Target, a lumazine-binding protein from Salegentibacter: MKPLILFASLLVFQASFSQVVEDKKAAKQLIEDFYEAFHKQDEKTLKTFAHPKIKMHSVSIDARGSTSLSSETFSNFLDYLVAIPASTKFNEKLHNFEITLNGMIATVSAAYSFYINDQLSHCGVNTFQLIKSRAGNWKIIYFVDTRSKLGCE

Starting design, a 64-residue minibinder: MIFALLEKARPVIAFSFRFWNILYYFDDSAENDGGDDDKKEQLVELAEAFLKVYEKKEKKEKKQ

In silico complex, binder last:
Amino acid sequence: MKPLILFASLLVFQASFSQVVEDKKAAKQLIEDFYEAFHKQDEKTLKTFAHPKIKMHSVSIDARGSTSLSSETFSNFLDYLVAIPASTKFNEKLHNFEITLNGMIATVSAAYSFYINDQLSHCGVNTFQLIKSRAGNWKIIYFVDTRSKLGCE
Amino acid sequence: MIFALLEKARPVIAFSFRFWNILYYFDDSAENDGGDDDKKEQLVELAEAFLKVYEKKEKKEKKQ
Repeated sequence: MKPLILFASLLVFQASFSQVVEDKKAAKQLIEDFYEAFHKQDEKTLKTFAHPKIKMHSVSIDARGSTSLSSETFSNFLDYLVAIPASTKFNEKLHNFEITLNGMIATVSAAYSFYINDQLSHCGVNTFQLIKSRAGNWKIIYFVDTRSKLGCE
Repeated sequence: MIFALLEKARPVIAFSFRFWNILYYFDDSAENDGGDDDKKEQLVELAEAFLKVYEKKEKKEKKQ
């Protein structure tokens, strides 16, 4: 009885660990696909990653370390993104991904460096809140970043 | 002309603060580089593009 109960508990633990690894991989992949579409200025694809009730903020950090919070609608984000002329090349590079799962909620953060015409413009951290849809895929419900010209590499 | 364009576009900052950092990048670079004409032209092109978005959205909002 006790050895069989212990063995069954170990099998359930291993299955749960595999699901966590898969869910983290999918959450990270969603954010990677989001930035691929962002760089292509692909409004239609970007909309597929976002929940209809998505909220967005941005935090600017000045030279004295003071923060300023601003709000932006996802519609405005998309409209200004697609308006960037082809003569302006931009690239956001992400690194140091951290993913946390809490059941149907995931948090994905990554450091970023933002380049304009191959020159570093600013840097910060991106943080996304995701929910798992009924179909089992992730959707973005909240996005906030920090933006600073200091401490960039 | 750049100052007049940026002054006209000031309200847009409140609606798309994220992308207005790009305008500040070009403005800062043009000042430091002693007036690079290509960078100034890119700044004007970008600012005009963003202003068109703002004006279109403002016009739509007034019709509601």

The site on the target combined a largely hydrophobic helical surface (Phe38, Phe77, Tyr80, Leu81 and Ala83, edged by Asn76 and Asp79) with strand residues including Ser58, Glu72, Phe114, Ile116, Gln119, Ser121 and His122. Loops contributed Ile84, Pro85, Ser87, Asn117, Arg147 and Lys149. The binder met this site mainly through helices 2 and 4. All structures and binding outcomes here were predicted computationally, not measured. Each trial mutated the best binder so far, termed the parent.

Trial 1 combined Phe15Lys in helix 1 with Phe17Ile, Arg18Leu and Ile22Met in helix 2. On the target, Phe15 had grazed Glu72 and Asn76, Phe17 had packed against Ser60, Ser70 and Arg147, Arg18 had formed salt bridges with Glu72 and Asp145, and Ile22 had touched Phe114 and Ile116. Predicted binding was stronger, and the variant became the parent. Leu18 settled among the target's Phe38, Phe77, Tyr80 and Leu81, Ile17 met Ser58 and made a backbone hydrogen bond to Glu72, Met22 reached Ile84 and Ile116, and Lys15 stayed peripheral. Filling the hydrophobic patch plausibly outweighed the lost salt bridges, although no mutation was tested alone.

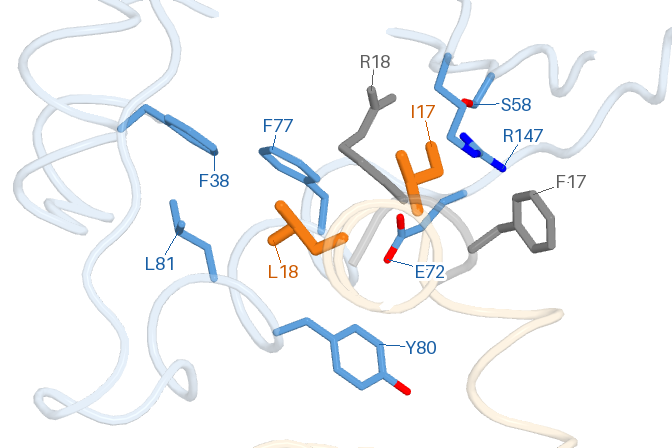
Arg18Leu and Phe17Ile near target Phe38, Glu72, Phe77 and Tyr80, with old side chains gray, new ones orange and target residues blue. Dashes in these pictures mark polar contacts in a single prediction; some don't hold up in repeat predictions, and the text doesn't count them.

Trial 2 introduced Phe50Lys in helix 4, where the phenyl ring had rested on the target's Tyr80, Ala83 and Ile84. The mutation was computed to be strongly unfavorable. No reliable complex emerged, probably because a charged side chain suited this nonpolar surface poorly.

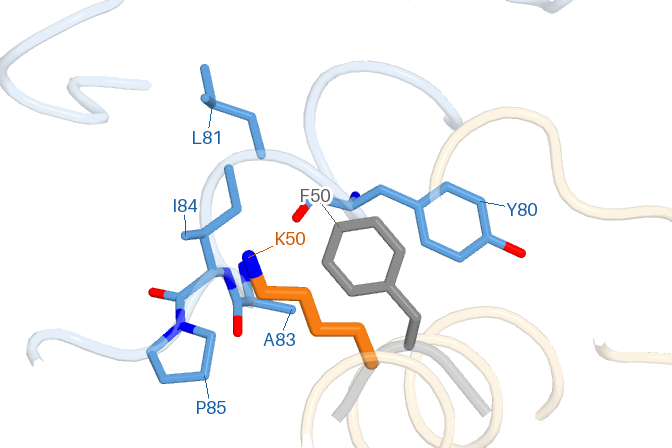
Phe50Lys superposed on the parent's pose, with target Tyr80, Ala83 and Ile84.

In trial 3, Lys15Leu accompanied Leu46Pro, Ala49Pro and Phe50Leu. Apart from Phe50, these residues had only brushed the target, Leu46 at Pro85 and Ala49 at Ala83 and Pro85. The variant underperformed severely in silico. Its placement was uncertain. The prolines may have disrupted helix 4, since proline lacks the amide hydrogen that helices use, but the smaller residue at 50 could also have contributed.

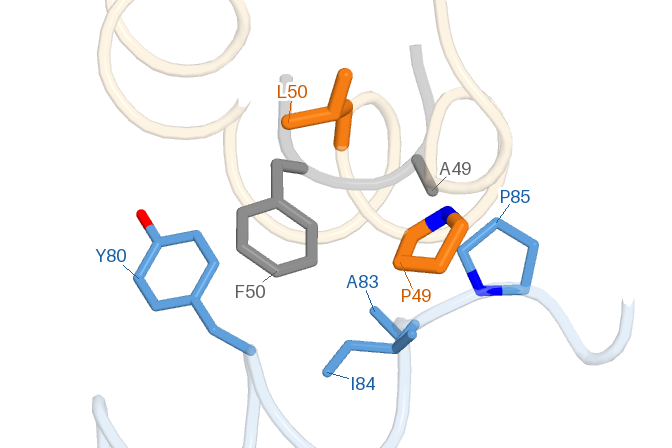
Phe50Leu and Ala49Pro superposed on the parent's pose, with target Tyr80, Ala83, Ile84 and Pro85.

Trial 4 reversed a charge in helix 4 with Lys40Glu, at a residue without persistent target contact. Predicted binding was essentially unchanged, and the parent was retained. Glutamate also stayed clear of the target, consistent with a position outside the interface.

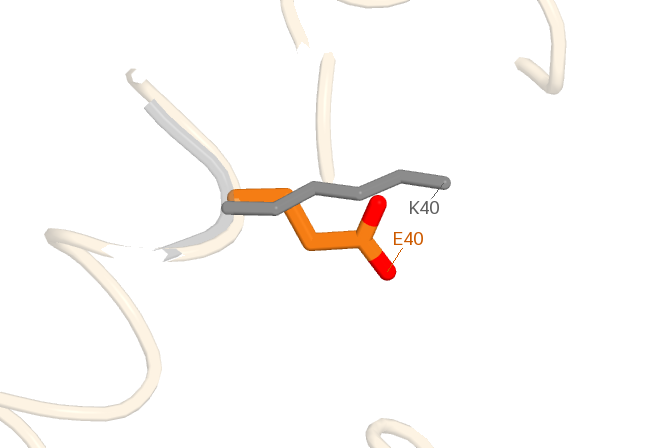
Lys40Glu, with no target residue close enough to be drawn.

Trial 5 brought together Tyr25Phe, Asp28Trp, Gln42Lys and Phe50Ile. Tyr25, in helix 2, had packed on the target's Ile116 and Gln119 and hydrogen-bonded to Asn117 and, through backbone, Ser121. Gln42, in helix 4, had bonded to Ser87 and Asn117, while Asp28, in helix 3, had skimmed Lys149 and Phe50 had covered the helical surface. The set was computed to be highly unfavorable. Phe25 kept only the target's Gln119 and Ile50 only Tyr80, while Lys42 and Trp28 made glancing contact. Lost hydrogen bonds and thinner packing were both plausible causes.

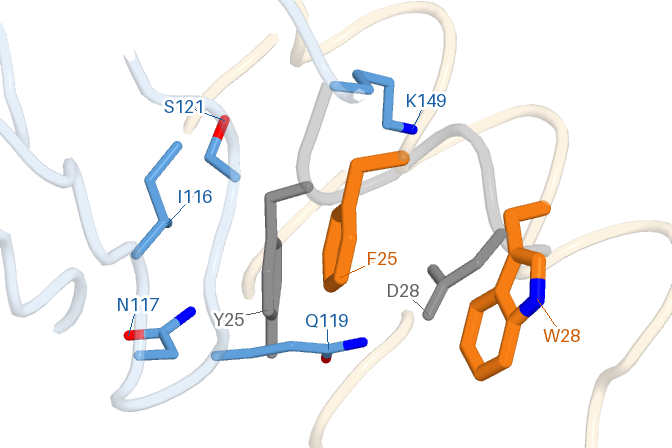
Tyr25Phe and Asp28Trp with target Ile116, Asn117, Gln119, Ser121 and Lys149.

Trial 6 made Tyr25Leu alone, replacing the residue that had engaged the target's Ile116, Asn117, Gln119 and Ser121. The variant underperformed in silico. Leu25 held no lasting contact, and a new hydrogen bond from binder Lys39 to target Gln119 did not compensate. Tyrosine's reach and hydroxyl group probably both suited this partly polar edge.

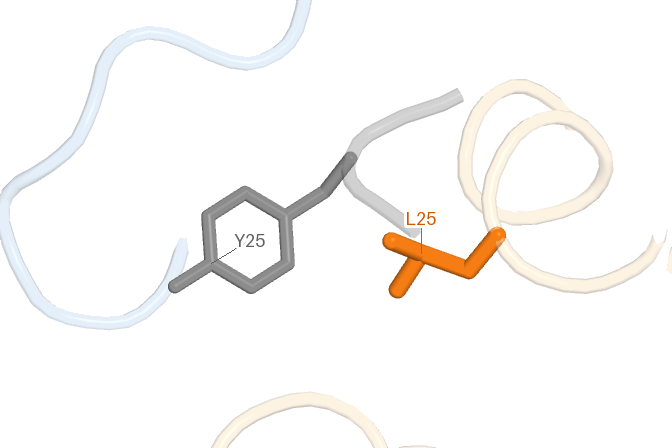
Tyr25Leu, with the parent superposed on the new pose and no target residue within drawing range.

Trial 7 comprised Lys15Tyr, Trp20Phe, Lys39Arg and Ala49Val. Trp20, in helix 2, had lain against the target's Ser60 and Arg147, whereas the others had made marginal contact, Lys39 with Gln119. Predicted binding was much weaker. The binder could not be placed with confidence, leaving no contacts from which to identify the cause.

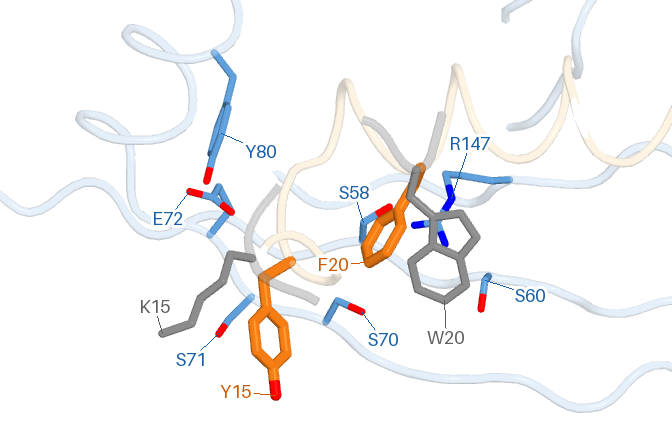
Trp20Phe and Lys15Tyr with target Ser60, Glu72, Tyr80 and Arg147.

Trial 8 paired Lys15Arg with Met22Ile. Lys15 had lightly touched the target's Glu72 and Tyr80, and Met22 had packed on Ile84 and Ile116. The pair was computed to be unfavorable. Ile22 kept the same partners and Arg15 remained marginal, although binder Trp20 lost target Ser60. Flexible methionine may have fitted better than branched isoleucine, but the contacts offered no clear explanation.

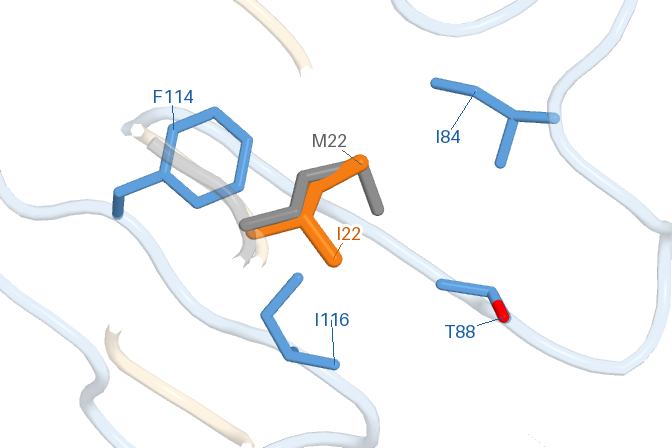
Met22Ile with target Ile84, Thr88, Phe114 and Ile116.

Leu18Tyr and Tyr24His, both in helix 2, formed trial 9. Leu18 had occupied the target's hydrophobic patch, and Tyr24 had packed against His122, Arg147 and Lys149, with a backbone hydrogen bond to Lys149. This variant fell far below the parent in silico. The binder shifted, neither new residue kept steady contact, and its Met1 instead met the target's Phe34, Tyr35 and Phe38. Tyrosine may have been too large and polar for the patch, though the change at 24 could have mattered as well.

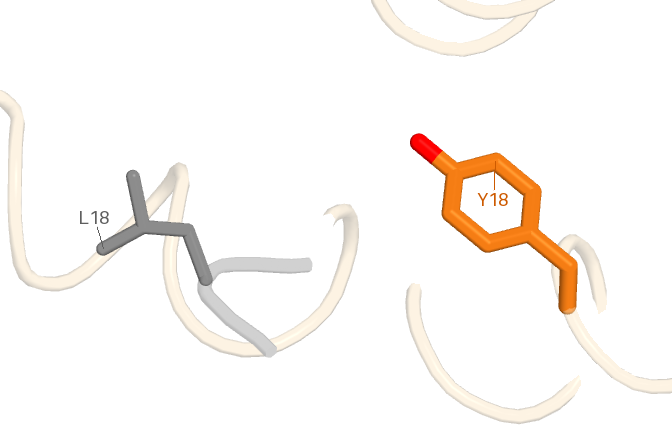
Leu18Tyr, with the parent superposed on the new pose and no target residue near enough to show.

Trial 10 tested Tyr54Asp in helix 4, where the tyrosine had only grazed the target's Tyr80. Predicted binding weakened. Asp54 gained a hydrogen bond to that residue, while binder Met22 gained target Phe114 and binder Trp20 lost target Ser60. The new bond may not have repaid the cost of drawing a carboxylate away from water.

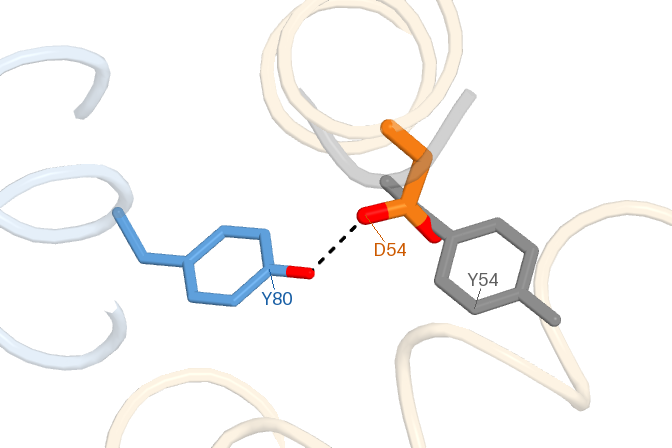
Tyr54Asp beside target Tyr80.

Trial 11 combined Ile17Lys and Tyr24Leu. Ile17 had contacted the target's Ser58 and Glu72, and Tyr24 its His122, Arg147 and Lys149. The mutations were computed to be unfavorable. The binder adopted a different pose in which neither position held the target, and lysine formed no salt bridge with Glu72. One or both original residues probably helped to position helix 2.

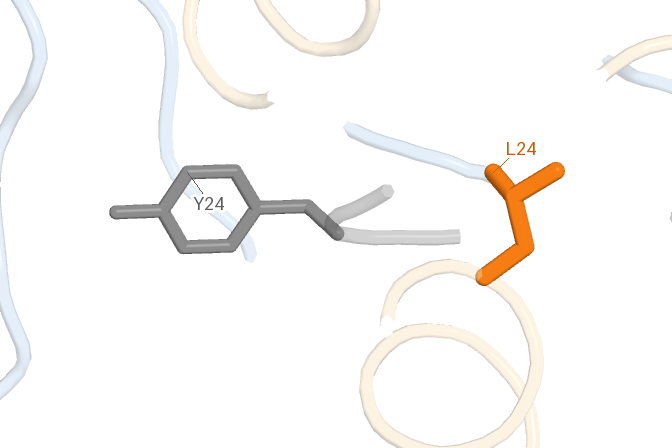
Tyr24Leu, with the parent superposed on the new pose and no target residue close enough to appear.

Trial 12 made Leu46Glu in helix 4, at a residue in slight contact with the target's Pro85. The variant underperformed by a wide margin in silico. No dependable pose was obtained. So light a contact did not explain the loss; leucine may have supported the binder's own fold, or a charge may have been poorly tolerated near this nonpolar loop segment.

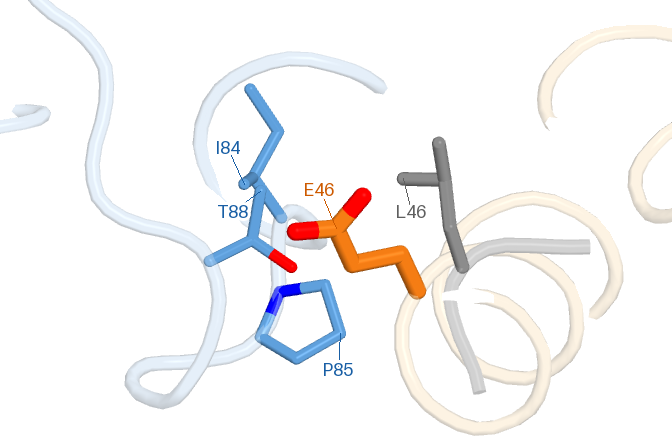
Leu46Glu superposed on the parent's pose, with target Ile84, Pro85 and Thr88.

Trial 13 introduced Leu18Val, Met22Trp, Tyr25Trp and Lys39Arg. The helix 2 residues had spanned the target from the Phe38 patch through Ile84 and Ile116 to Asn117, and Lys39 had brushed Gln119. Predicted binding was weaker. On the target, Val18 gained Ile84 but lost Phe38, Trp22 added Thr88 and Phe90, and Arg39 hydrogen-bonded to Gln119, while Trp25 retained only Ile116. The gains perhaps failed to offset a less well filled patch and the missing hydrogen bonds at 25.

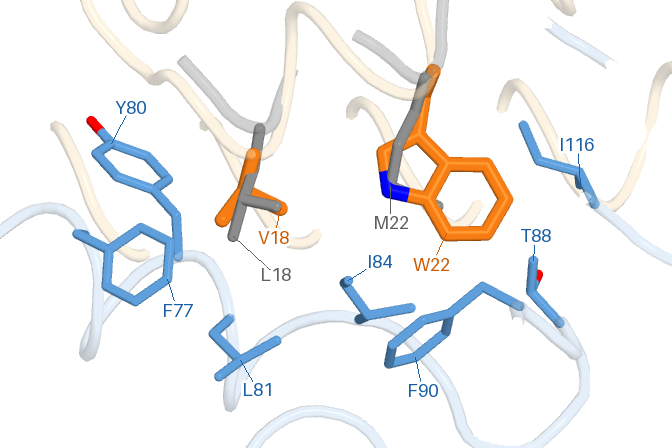
Leu18Val and Met22Trp with target Phe77, Tyr80, Ile84, Phe90 and Ile116.

Trial 14 paired Ala4Glu in helix 1 with Lys57His in helix 4. Ala4 had made no regular target contact, whereas Lys57 had hydrogen-bonded to the target's Asn76 and formed a salt bridge with Asp79. The variant outperformed the parent in silico and replaced it. Binder His57 hydrogen-bonded to both residues and also packed on target Tyr80, while Glu4 stayed off the interface. A ring able to pack as well as bond was the likelier source of the gain, although the mutations were not separated.

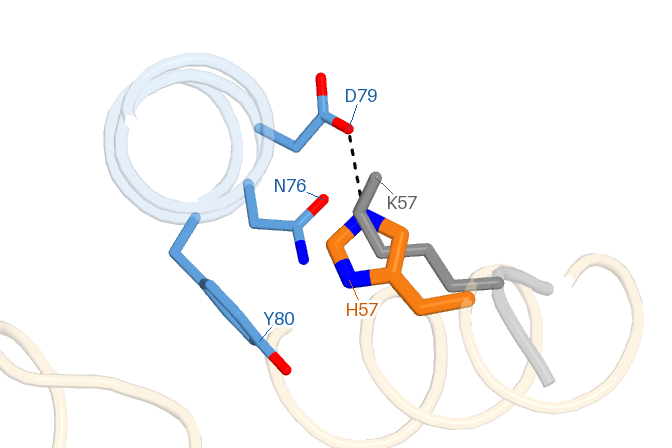
Lys57His with target Asn76, Asp79 and Tyr80.

In trial 15, Leu18Phe and Tyr25Phe replaced the residues that had filled the target's hydrophobic patch and bonded to its Asn117, respectively. The combination was computed to be markedly unfavorable. Phe18 kept the target's Phe38 and Phe77 but lost Tyr80 and Leu81, and Phe25 packed without hydrogen bonding. Binder Asn21, Tyr24 and Phe50 also lost contacts, suggesting that the larger ring at 18, the missing hydroxyl at 25, or both had unsettled the interface.

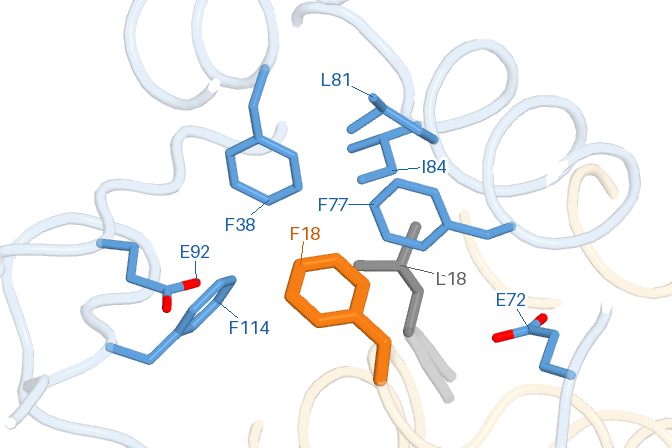
Leu18Phe with target Phe38, Phe77, Leu81 and Ile84.

Trial 16 made Tyr54His, at the residue that had skimmed the target's Tyr80. The variant underperformed in silico. Histidine touched Tyr80 just as lightly, and binder Asn21 lost its backbone hydrogen bond to target His122. The local contacts did not account for the result, but together with Tyr54Asp it suggested a preference for the larger, less polar side chain.

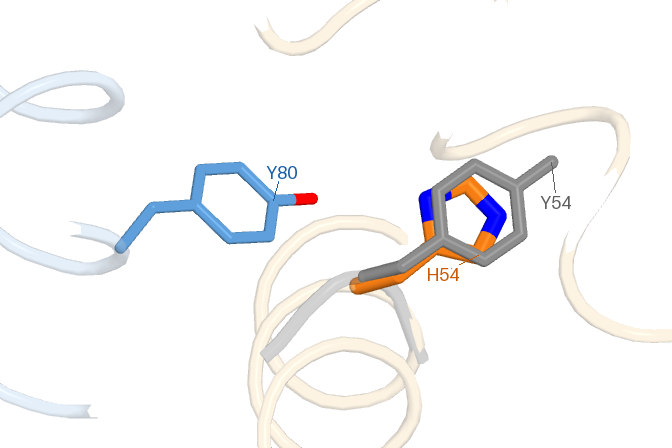
Tyr54His beside target Tyr80.

Trial 17 combined Glu45Phe and Phe50Leu in helix 4. Glu45 had packed on the target's Pro85 and hydrogen-bonded to Ser87, and Phe50 had covered Tyr80, Ala83 and Ile84. Predicted binding was far weaker. No trustworthy complex was produced, possibly because the helix lost a polar attachment and aromatic packing at once.

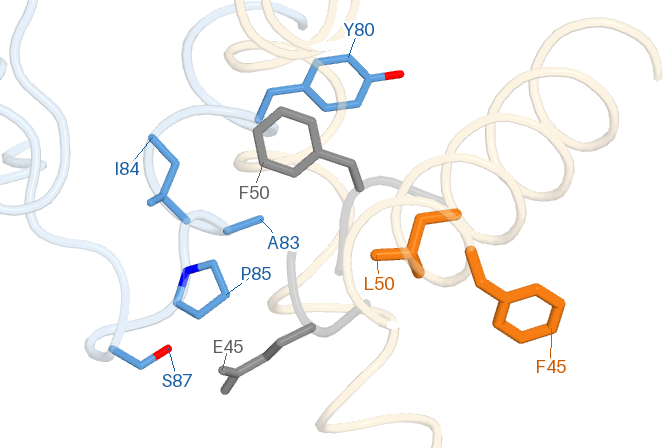
Glu45Phe and Phe50Leu superposed on the parent's pose, with target Tyr80, Ile84, Pro85 and Ser87.

Trial 18 introduced Trp20Ser in helix 2, where the indole had packed against the target's Arg147. The mutation was computed to be favorable and was carried forward. Ser20 hydrogen-bonded to Arg147, suggesting that a small hydroxyl-bearing residue suited the guanidinium group better than a bulky ring.

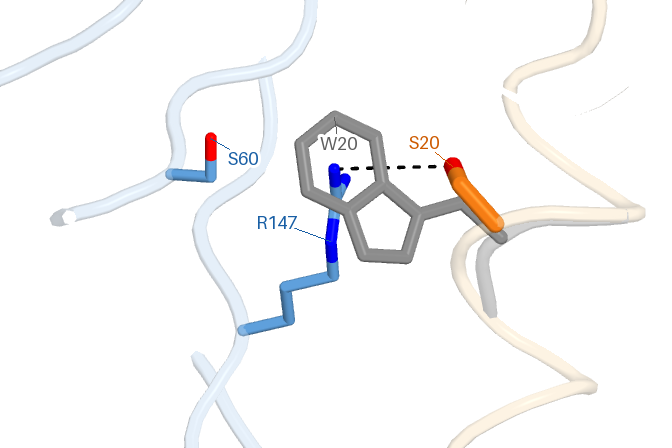
Trp20Ser with target Ser60 and Arg147.

The best design was that of trial 18, carrying Ala4Glu, Phe15Lys, Phe17Ile, Arg18Leu, Trp20Ser, Ile22Met and Lys57His. It far outperformed the starting design in silico, and its interface was predicted with confidence.

Final sequence: MIFELLEKARPVIAKSILFSNMLYYFDDSAENDGGDDDKKEQLVELAEAFLKVYEKHEKKEKKQ

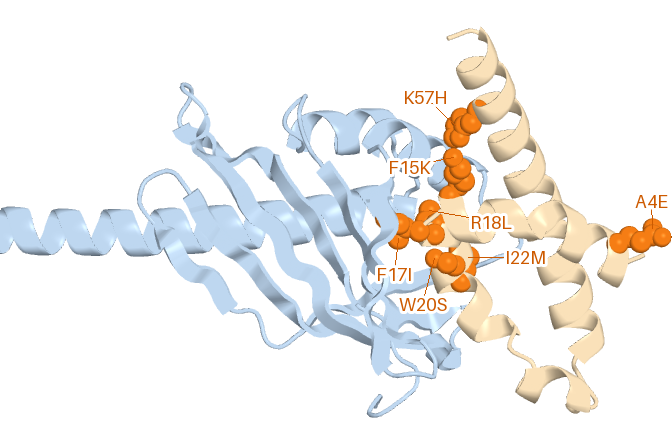
The final complex, with the target pale blue, the binder pale orange and side chains that differ from the start as orange spheres.

The predictions favored a hydrophobic center bordered by hydrogen bonds. At the center, they favored a medium aliphatic side chain, binder Leu18, in the target's Phe38, Phe77, Tyr80 and Leu81 patch, flexible Met22 against target Ile84, Phe114 and Ile116, and aromatic Phe50 over target Tyr80, Ala83 and Ile84. Binder Ile17 and Tyr24 added packing at target Glu72 and His122, respectively. At the border, they favored binder Ser20 for target Arg147, Tyr25 for target Asn117 and His57 for target Asn76 and Asp79, while binder Asn21, Gln42 and Glu45 bonded to target His122, Asn117 and Ser87.

Single mutations argued against lysine at binder position 50, glutamate at 46, leucine at 25, and aspartate or histidine at 54, whereas position 40 tolerated charge reversal. Evidence for the residues at 17, 18, 22, 24 and 57, and against rings at 18 or prolines in helix 4, came only from combined mutations and was less certain. Light contact did not make a position safe to change, and a new hydrogen bond did not guarantee stronger predicted binding.